# Design review: a minibinder against Nocardioides cysteine dioxygenase

The target is cysteine dioxygenase from Nocardioides, possibly a single domain of the protein. The binding site is an exposed β-sheet edge, flanked by a helical surface and a patch of aromatic and charged side chains.

Target sequence: MTTHSSASSTATSADVPPGLALLPLLQTLREIAADPDLHQLVDLDHPERQSLELRSTPDLQVWLLTWPPGFSTGWHDHGESRGAYATLRGRLTENTWALGDPTPWYVGRGESRAYTTGHVHEVRNETATTALSVHAYAPRLTTMTRYVASRGRLEVVGVEQAGVQL

Starting design, a 69-residue minibinder: MKEFNPDEPAYFARIELERIDPNGNAEVIIKNGLLTESGDAFVLLDDRPVPVTHPEFAGFRIRVTRLER

In silico complex, binder last:
């Protein structure tokens, strides 16, 4: 892989949220996702969502998540955390919101996403088989705002703090 | 926009799509793709090759890495 500094200006440390920056977070996530044995830590036949915390420090939190058919997170953000995820099995649909409408993104096996604070999305398994993904947050996830789509916009319906459960 | 030619030899590739989204937030998307011997790159959408020049990828900075066979 050819790397190139894409930053045209760099904020001082006082302007940058704590924890790994976006591209290092994605790189770390993808290195963790490369473990071929992660699927052995969960029961892919279980009818309910399973969530397994693989790492948890103030600067980095990593989860392994199952997605039974039809499971959806609903619309949410990640508070002050950057996020990244990679799909290990199956295919996830991620909806993002722009210009009054959801936009779907499909994230299948070997594919991944990374995003900064302010990213609002809904992730769902629209397929007939259970999906598996690994997710990383920097810093550790502590706040999550939840939304519903109504009348062409996302409206806040809740804020979760401390002990956010995936 | 170039159509994928299935008769041309191609390699699997990693397609990195990077942008500032409409809300001002940075994001990165990693997709599976193909890179032909002539140098044309495609994103695989449900196994369908779509050229990286397709309008749905407008606004992204795109990097293509050929993968080992």
């Amino acid at each position: 892989m050819t790397t190139h500094s894409s930053a045209s200006s760099t904020a001082t440390s006082a302007d940058v949220p704590p924890g790994l920056a976006l591209l290092p977070l994605l790189q770390t996530l993808r290195e963790i996702a490369a473990d071929p044995d992660l699927h052995q830590l969960v029961d892919l036949d279980h009818p309910e969502r399973q969530s397994l915390e693989l790492r948890s420090t103030p600067d980095l939190q990593v989860w392994l998540l199952t997605w039974p058919p039809g499971f959806s997170t609903g619309w949410h953000d990640h508070g002050e955390s950057r996020g990244a995820y990679a799909t290990l099995r199956g295919r996830l649909t991620e909806n993002t919101w722009a210009l009054g409408d959801p936009t779907p993104w499909y994230v299948g096996r070997g594919e991944s996403r990374a995003y900064t604070t302010g990213h609002v999305h809904e992730v769902r398994n629209e397929t007939a088989t259970t999906a598996l993904s690994v997710h990383a947050y920097a810093p550790r996830l502590t706040t999550m705002t939840r939304y519903v789509a109504s009348r062409g916009r996302l409206e806040v319906v809740g804020v979760e703090q401390a002990g956010v459960q995936l | 926009m170039k159509e994928f030619n299935p008769d041309e030899p191609a390699y699997f590739a990693r397609i990195e799509l990077e942008r500032i989204d409409p809300n001002g937030n940075a994001e990165v998307i990693i997709k599976n793709g193909l890179l032909t011997e002539s140098g044309d790159a495609f994103v695989l959408l449900d196994d369908r090759p779509v050229p990286v020049t397709h309008p749905e990828f407008a606004g992204f900075r795109i990097r293509v890495t050929r993968l080992e066979r």

Every structure and outcome here comes from computed predictions of the interface, and none reflects a measured affinity.

In the starting model, the binder's second strand extends the target's sheet: binder Ala26, Val28 and Ile30 form backbone hydrogen bonds with target Thr116, Ala114 and Ser112, respectively. Binder loops reach target Arg91 and Trp105. Each mutant makes one substitution in the working design, meaning the best binder so far, and is compared with it.

## 1. Asn25 to Glu

Changing Asn25 to Glu has a large negative predicted effect. Early in the second strand, the asparagine rests against target Gly118 and hydrogen-bonds to its backbone. Glutamate is longer, charged and unable to donate a side-chain hydrogen bond, so it may suit this spot poorly, although the mutant cannot be placed reliably enough to tell.

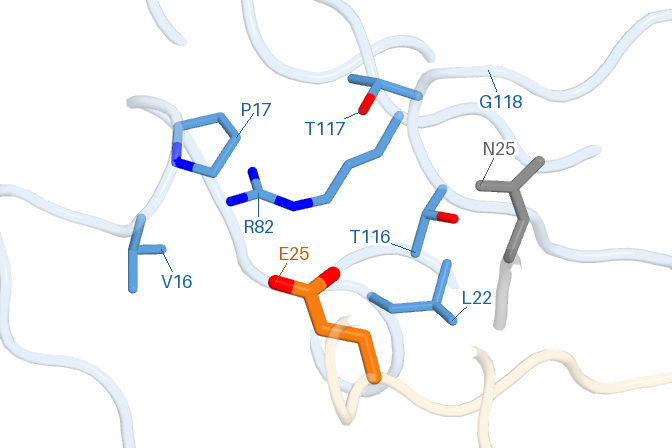
Asn25 to Glu laid onto the earlier pose, with the old side chain gray, the new one orange and target residues, including Thr116, Thr117 and Gly118, blue. Only one of the repeated predictions is pictured each time, with dashes for its possible hydrogen bonds; the text follows the consensus of the predictions, so the two can differ.

## 2. Leu45 to Trp

The Leu45 to Trp mutant is predicted to bind better. Leucine at this third-strand position has no lasting contact with the target, whereas tryptophan lies against target Trp105 and Tyr106. Binder Asp46 also gains contact with target Tyr106, and binder Phe57 with target Trp105. The broad indole may help cover the aromatic patch, at least in this sequence context. Trp45 joins the working design.

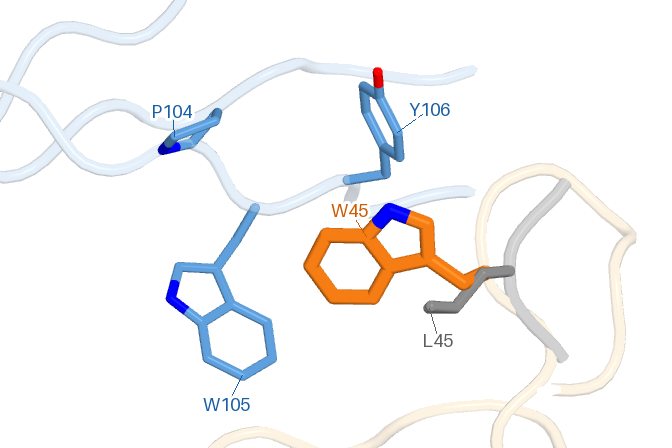
Leu45 to Trp beside target Pro104, Trp105 and Tyr106.

## 3. Phe60 to Ile

With Phe60 to Ile, the design is predicted to bind worse. The loop phenylalanine sits against target Trp105, which isoleucine only grazes, and binder Phe57 loses its contact with that ring. A flat aromatic side chain probably meets the indole better than a shorter, branched one. Phe60 stays.

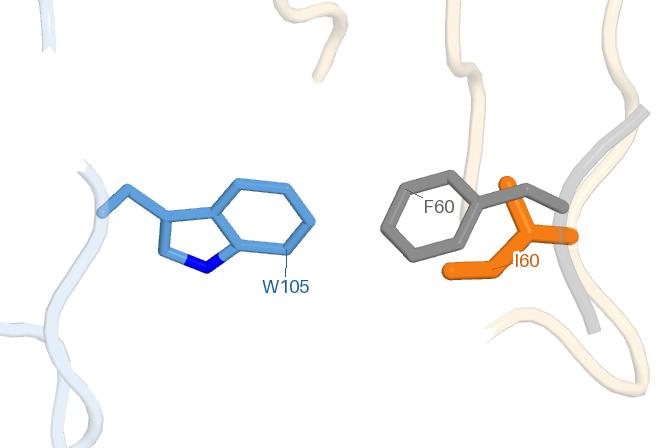
Phe60 to Ile beside target Trp105.

## 4. Asn32 to Arg

The predicted effect of Asn32 to Arg is strongly negative. At the far end of the second strand, asparagine hydrogen-bonds to the backbone of target Arg109, while touching target Glu111 and bonding to it through its own backbone. Arginine holds none of these contacts, and the binder adopts another pose. The compact amide seems to fit here in a way that a long cation cannot, despite the nearby acid.

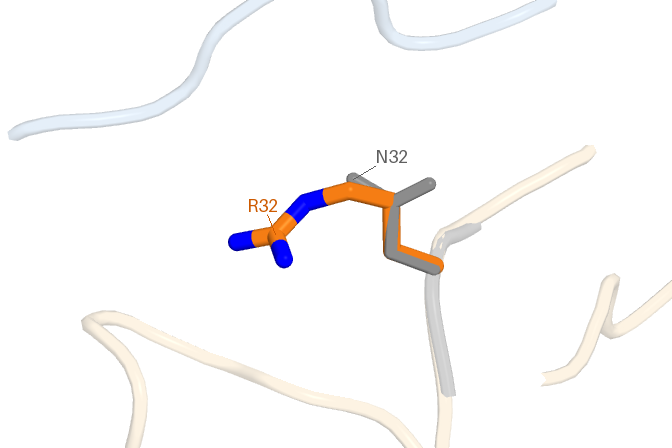
Asn32 to Arg, with the earlier binder laid onto the mutant's pose and no target residue close enough to draw.

## 5. Lys31 to Arg

Lys31 to Arg gives a mutant predicted to bind far worse. This second-strand lysine lies along target Glu111, forms a salt bridge with it and hydrogen-bonds to the backbone of target Tyr106. No dependable placement emerges for the mutant. Since the charge is preserved, the size or bonding geometry of arginine's guanidinium group is the likelier problem.

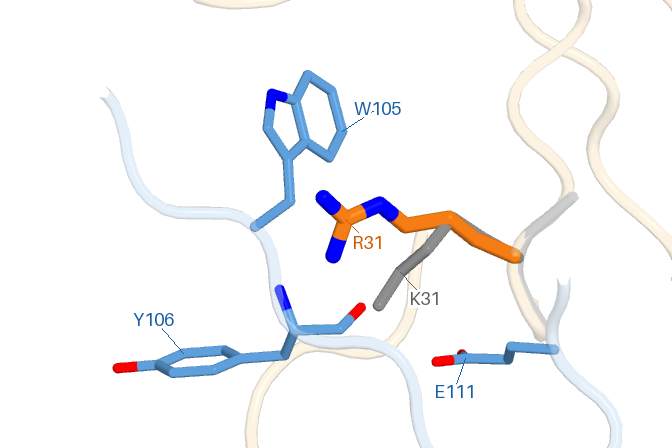
Lys31 to Arg laid onto the earlier pose, with target Trp105, Tyr106 and Glu111.

## 6. Phe42 to Tyr

For Phe42 to Tyr, the predicted effect is positive. Neither ring consistently touches the target from this third-strand position. Elsewhere, binder Glu18 comes to rest against target Pro18, but the contacts do not explain how an added hydroxyl helps. The working design now carries Tyr42 and Trp45.

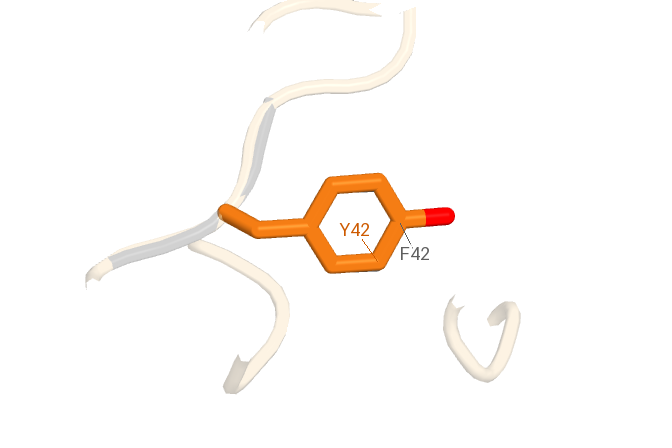
Phe42 to Tyr, with the earlier binder laid onto the mutant's pose and no target residue within drawing range.

## 7. Lys31 to Arg with Tyr42 present

Repeated in the updated working design, Lys31 to Arg again has a large negative predicted effect. Lysine's contacts with target Tyr106 and Glu111 disappear as the binder settles differently. Arginine instead meets target Glu53, Trp63 and Val164, forming a salt bridge to the glutamate and a hydrogen bond to the valine's backbone. These new contacts apparently cannot replace the original arrangement, and Lys31 stays.

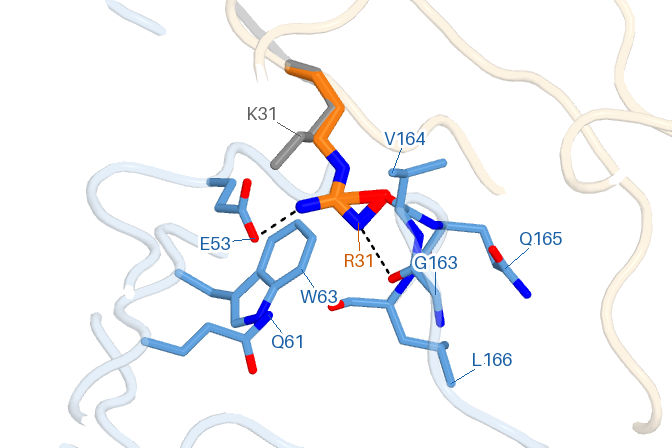
Lys31 to Arg, with the earlier binder laid onto the mutant's pose near target Glu53, Trp63 and Val164.

## 8. Trp45 to Asp

Trp45 to Asp leaves predicted binding about the same. Aspartate gives up the contacts with target Trp105 and Tyr106. Binder Asp46 also loses its salt bridge to target Arg91 and its contact with target Tyr106, while binder Phe57 leaves target Trp105. The contacts do not explain why this costs so little, but the result suggests that they are dispensable here. The working design keeps Trp45.

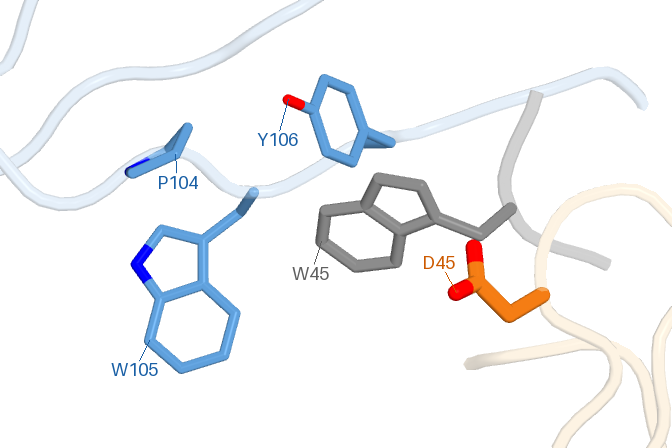
Trp45 to Asp beside target Pro104, Trp105 and Tyr106.

## 9. Ala26 to Lys

The Ala26 to Lys mutant is predicted to bind much worse. Alanine's backbone hydrogen-bonds to target Thr116 as part of the strand pairing, whereas lysine touches target Glu48 in a different pose. Lysine has the same backbone groups, so the likely difficulty is finding room for its long side chain where the chains approach closely.

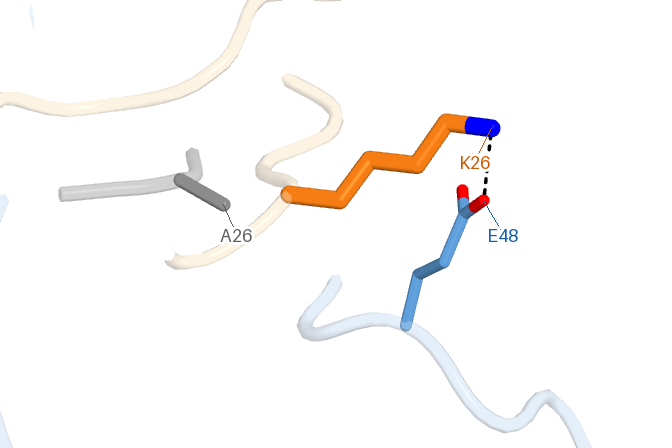
Ala26 to Lys, with the earlier binder laid onto the mutant's pose near target Glu48.

## 10. Ile30 to Tyr

Ile30 to Tyr has a strongly negative predicted effect. Isoleucine sits against target Ser112, and their backbones are hydrogen-bonded. The mutant's position on the target is too uncertain to interpret. One plausible reason is that a long ring with a polar tip cannot occupy the space of a compact, strand-favoring aliphatic residue.

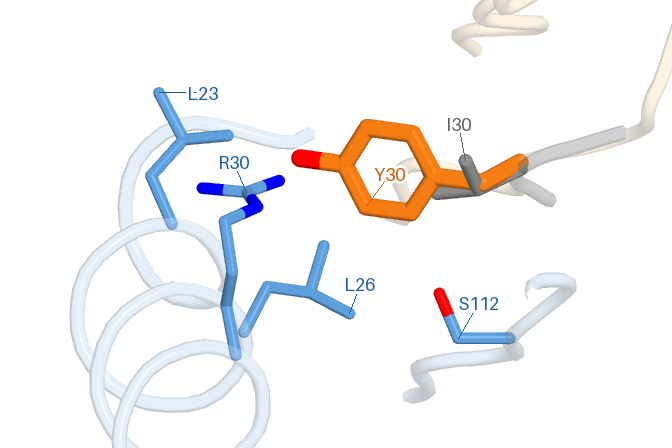
Ile30 to Tyr laid onto the earlier pose, with target Leu23, Leu26, Arg30 and Ser112.

## 11. Arg19 to Lys

After Arg19 to Lys, the design is predicted to bind far worse. This first-strand arginine only brushes target Pro18, and lysine makes no persistent contact. The binder shifts, separating its Glu18 and Ile20 from target Pro18 and its Val28 from target Leu22. Arginine's own contact does not explain so large a loss; it may instead support the binder's local structure.

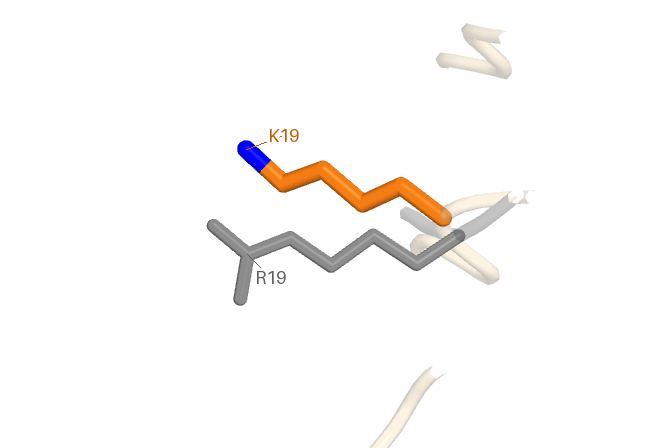
Arg19 to Lys, with the earlier binder laid onto the mutant's pose and no target residue near enough to show.

## 12. Asn32 to Ser

The predicted effect of Asn32 to Ser is large and negative. The links to target Arg109 and Glu111 vanish, and serine finds no stable partner in the altered pose. Serine may be too short to reproduce the amide's hydrogen bond. Together with the arginine mutant, this suggests a need for asparagine's particular reach and geometry.

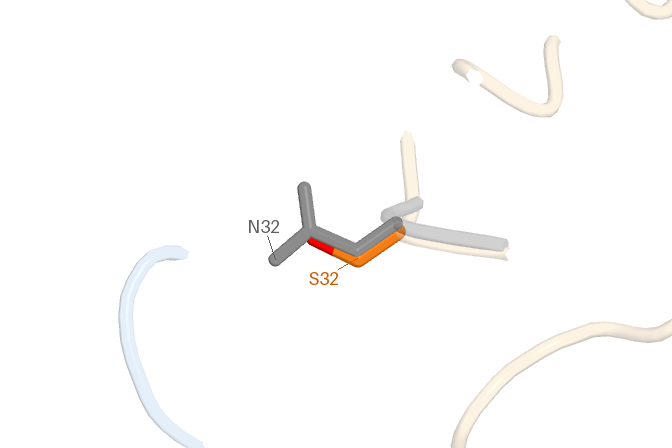
Asn32 to Ser, with the earlier binder laid onto the mutant's pose and no target residue close enough to draw.

## 13. Ile30 to His

Ile30 to His yields a mutant predicted to bind much worse. Where isoleucine pairs with target Ser112, histidine leaves no trustworthy model of the complex. Its ring is smaller than tyrosine's, so flat shape or polarity may matter as much as bulk.

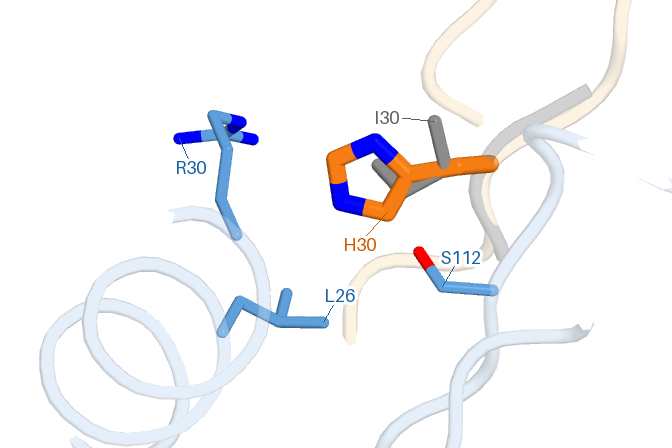
Ile30 to His laid onto the earlier pose, with target Leu26, Arg30 and Ser112.

## 14. Asp46 to Trp

For Asp46 to Trp, the predicted effect is strongly negative. The loop aspartate forms a salt bridge with target Arg91 and touches target Tyr106. Tryptophan instead meets target Ser56, Pro58 and Arg140 in a shifted pose, while binder Glu18 and Arg61 lose target Pro18 and Pro17, respectively. Mutant 8 sheds the same salt bridge at no clear cost, so the added bulk is the more probable cause.

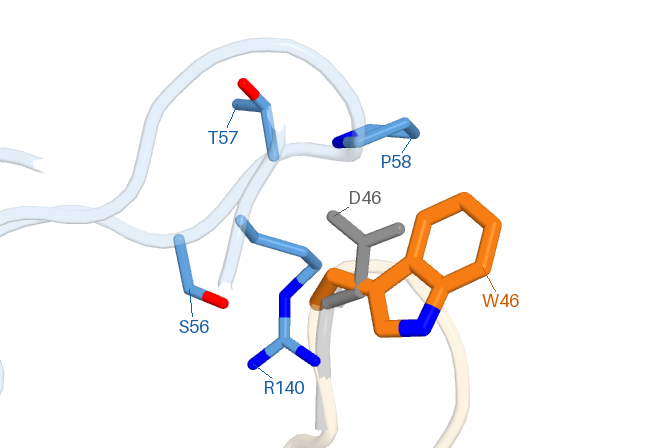
Asp46 to Trp, with the earlier binder laid onto the mutant's pose near target Ser56, Thr57, Pro58 and Arg140.

## 15. Ala26 to His

The Ala26 to His mutant is predicted to bind far worse. The pose shifts, and the backbone bonding to target Thr116 gives way to a contact with target Glu48. Histidine and lysine differ chemically but are both much larger than alanine, which supports the idea that space is tight here.

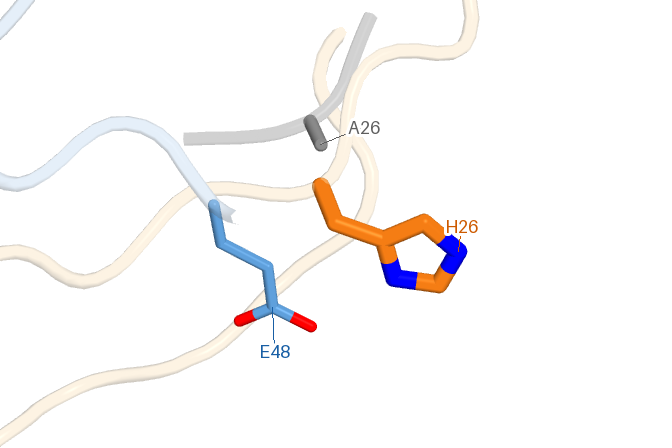
Ala26 to His, with the earlier binder laid onto the mutant's pose near target Glu48.

## 16. Glu27 to Ser

With Glu27 to Ser, the design is predicted to bind better. This second-strand position trades a salt bridge with target Arg113 for contact with target Tyr115. As the pose shifts, binder Ala26 settles against target Pro18, and binder Glu18 moves off it. Binder Val28 leaves target Leu22 and Leu26 and rests against target Ala114. The smaller side chain may let the strand seat more favorably, outweighing the lost charge pair. Ser27 joins the working design.

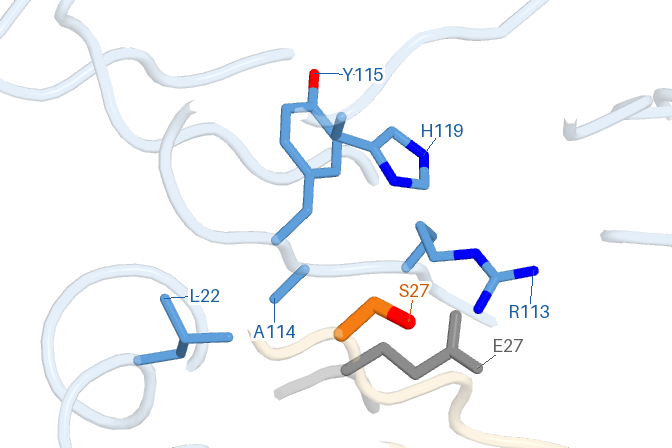
Glu27 to Ser among target Leu22, Arg113, Ala114, Tyr115 and His119.

## 17. Trp45 to Leu

Returning Trp45 to Leu has a roughly neutral predicted effect. The contacts with target Trp105 and Tyr106 are lost, along with those that binder Phe57 and Asp46 make to the same rings. As with aspartate, the contacts do not account for the tolerance, and tryptophan's earlier benefit seems to depend on the surrounding sequence. Trp45 is retained.

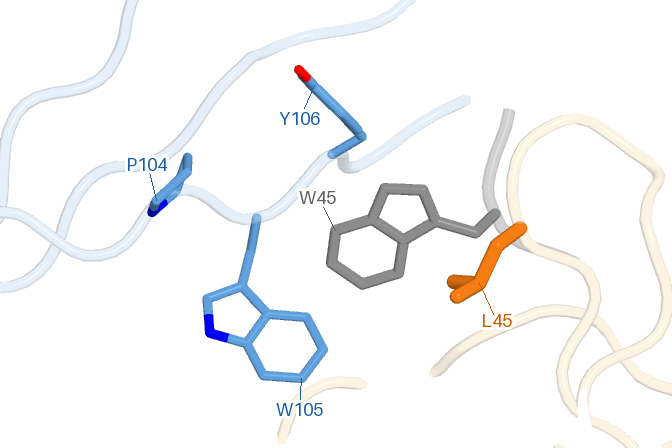
Trp45 to Leu beside target Pro104, Trp105 and Tyr106.

## 18. Val64 to Ala

Val64 to Ala has a large negative predicted effect. Neither residue keeps in contact with the target from the fifth strand, yet binder Val28 no longer nestles against target Ala114. The interface contacts explain little. Alanine is smaller and less suited to strands, so it may weaken the fold that supports the binding edge. Val64 stays.

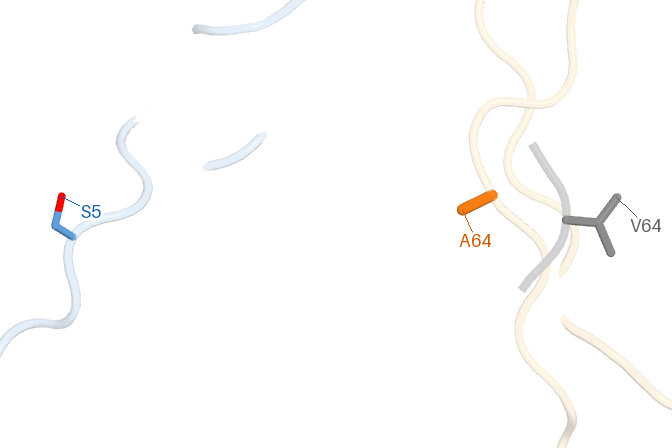
Val64 to Ala with target Ser5.

## The resulting design

The best design overall is mutant 16, which combines Leu45 to Trp, Phe42 to Tyr and Glu27 to Ser. It is predicted to bind far better than the starting design, and its interface is modelled with confidence.

Final sequence: MKEFNPDEPAYFARIELERIDPNGNASVIIKNGLLTESGDAYVLWDDRPVPVTHPEFAGFRIRVTRLER

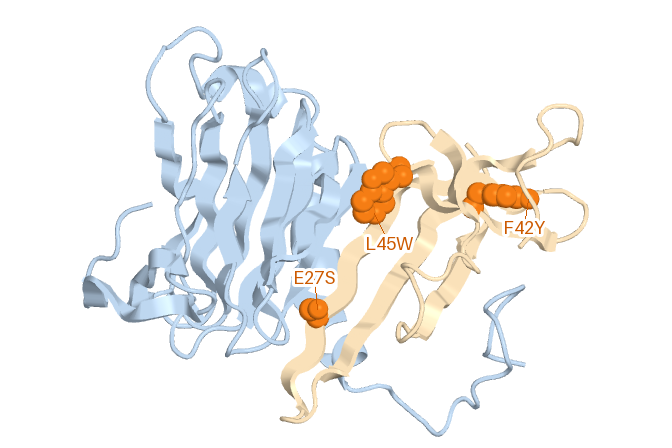
The whole final complex, with the target pale blue, the binder pale orange and the substituted side chains Ser27, Tyr42 and Trp45 as orange spheres.

## What this target wants from a binder

The predictions favor a binder strand that pairs with target Ser112, Ala114 and Thr116. Along that strand, they prefer a small alanine at 26, serine over glutamate at 27, and aliphatic isoleucine at 30, which also touches target Leu26. Binder Val28 and Ile29 complete this stretch, the latter against target Trp105 and Arg113, though neither is tested by substitution. Binder Lys31 and Asn32 fasten the end to target Glu111 and the nearby backbone. Asparagine is also preferred to glutamate at binder position 25, although its starting contacts are absent from the final model.

Beside the strand, the predictions favor an aromatic ring at binder position 60 against target Trp105, and aspartate over tryptophan at binder position 46. Binder position 45 is permissive in the later designs. Binder Arg19, Tyr42 and Val64 are each preferred to the alternative tried, despite little or no direct contact.

The predictions argue against bulk at binder positions 26 and 46, polar rings at 30, a longer or shorter side chain at 32, and trimming the valine at 64. Even exchanges between lysine and arginine, at 19 and 31, carry large predicted penalties.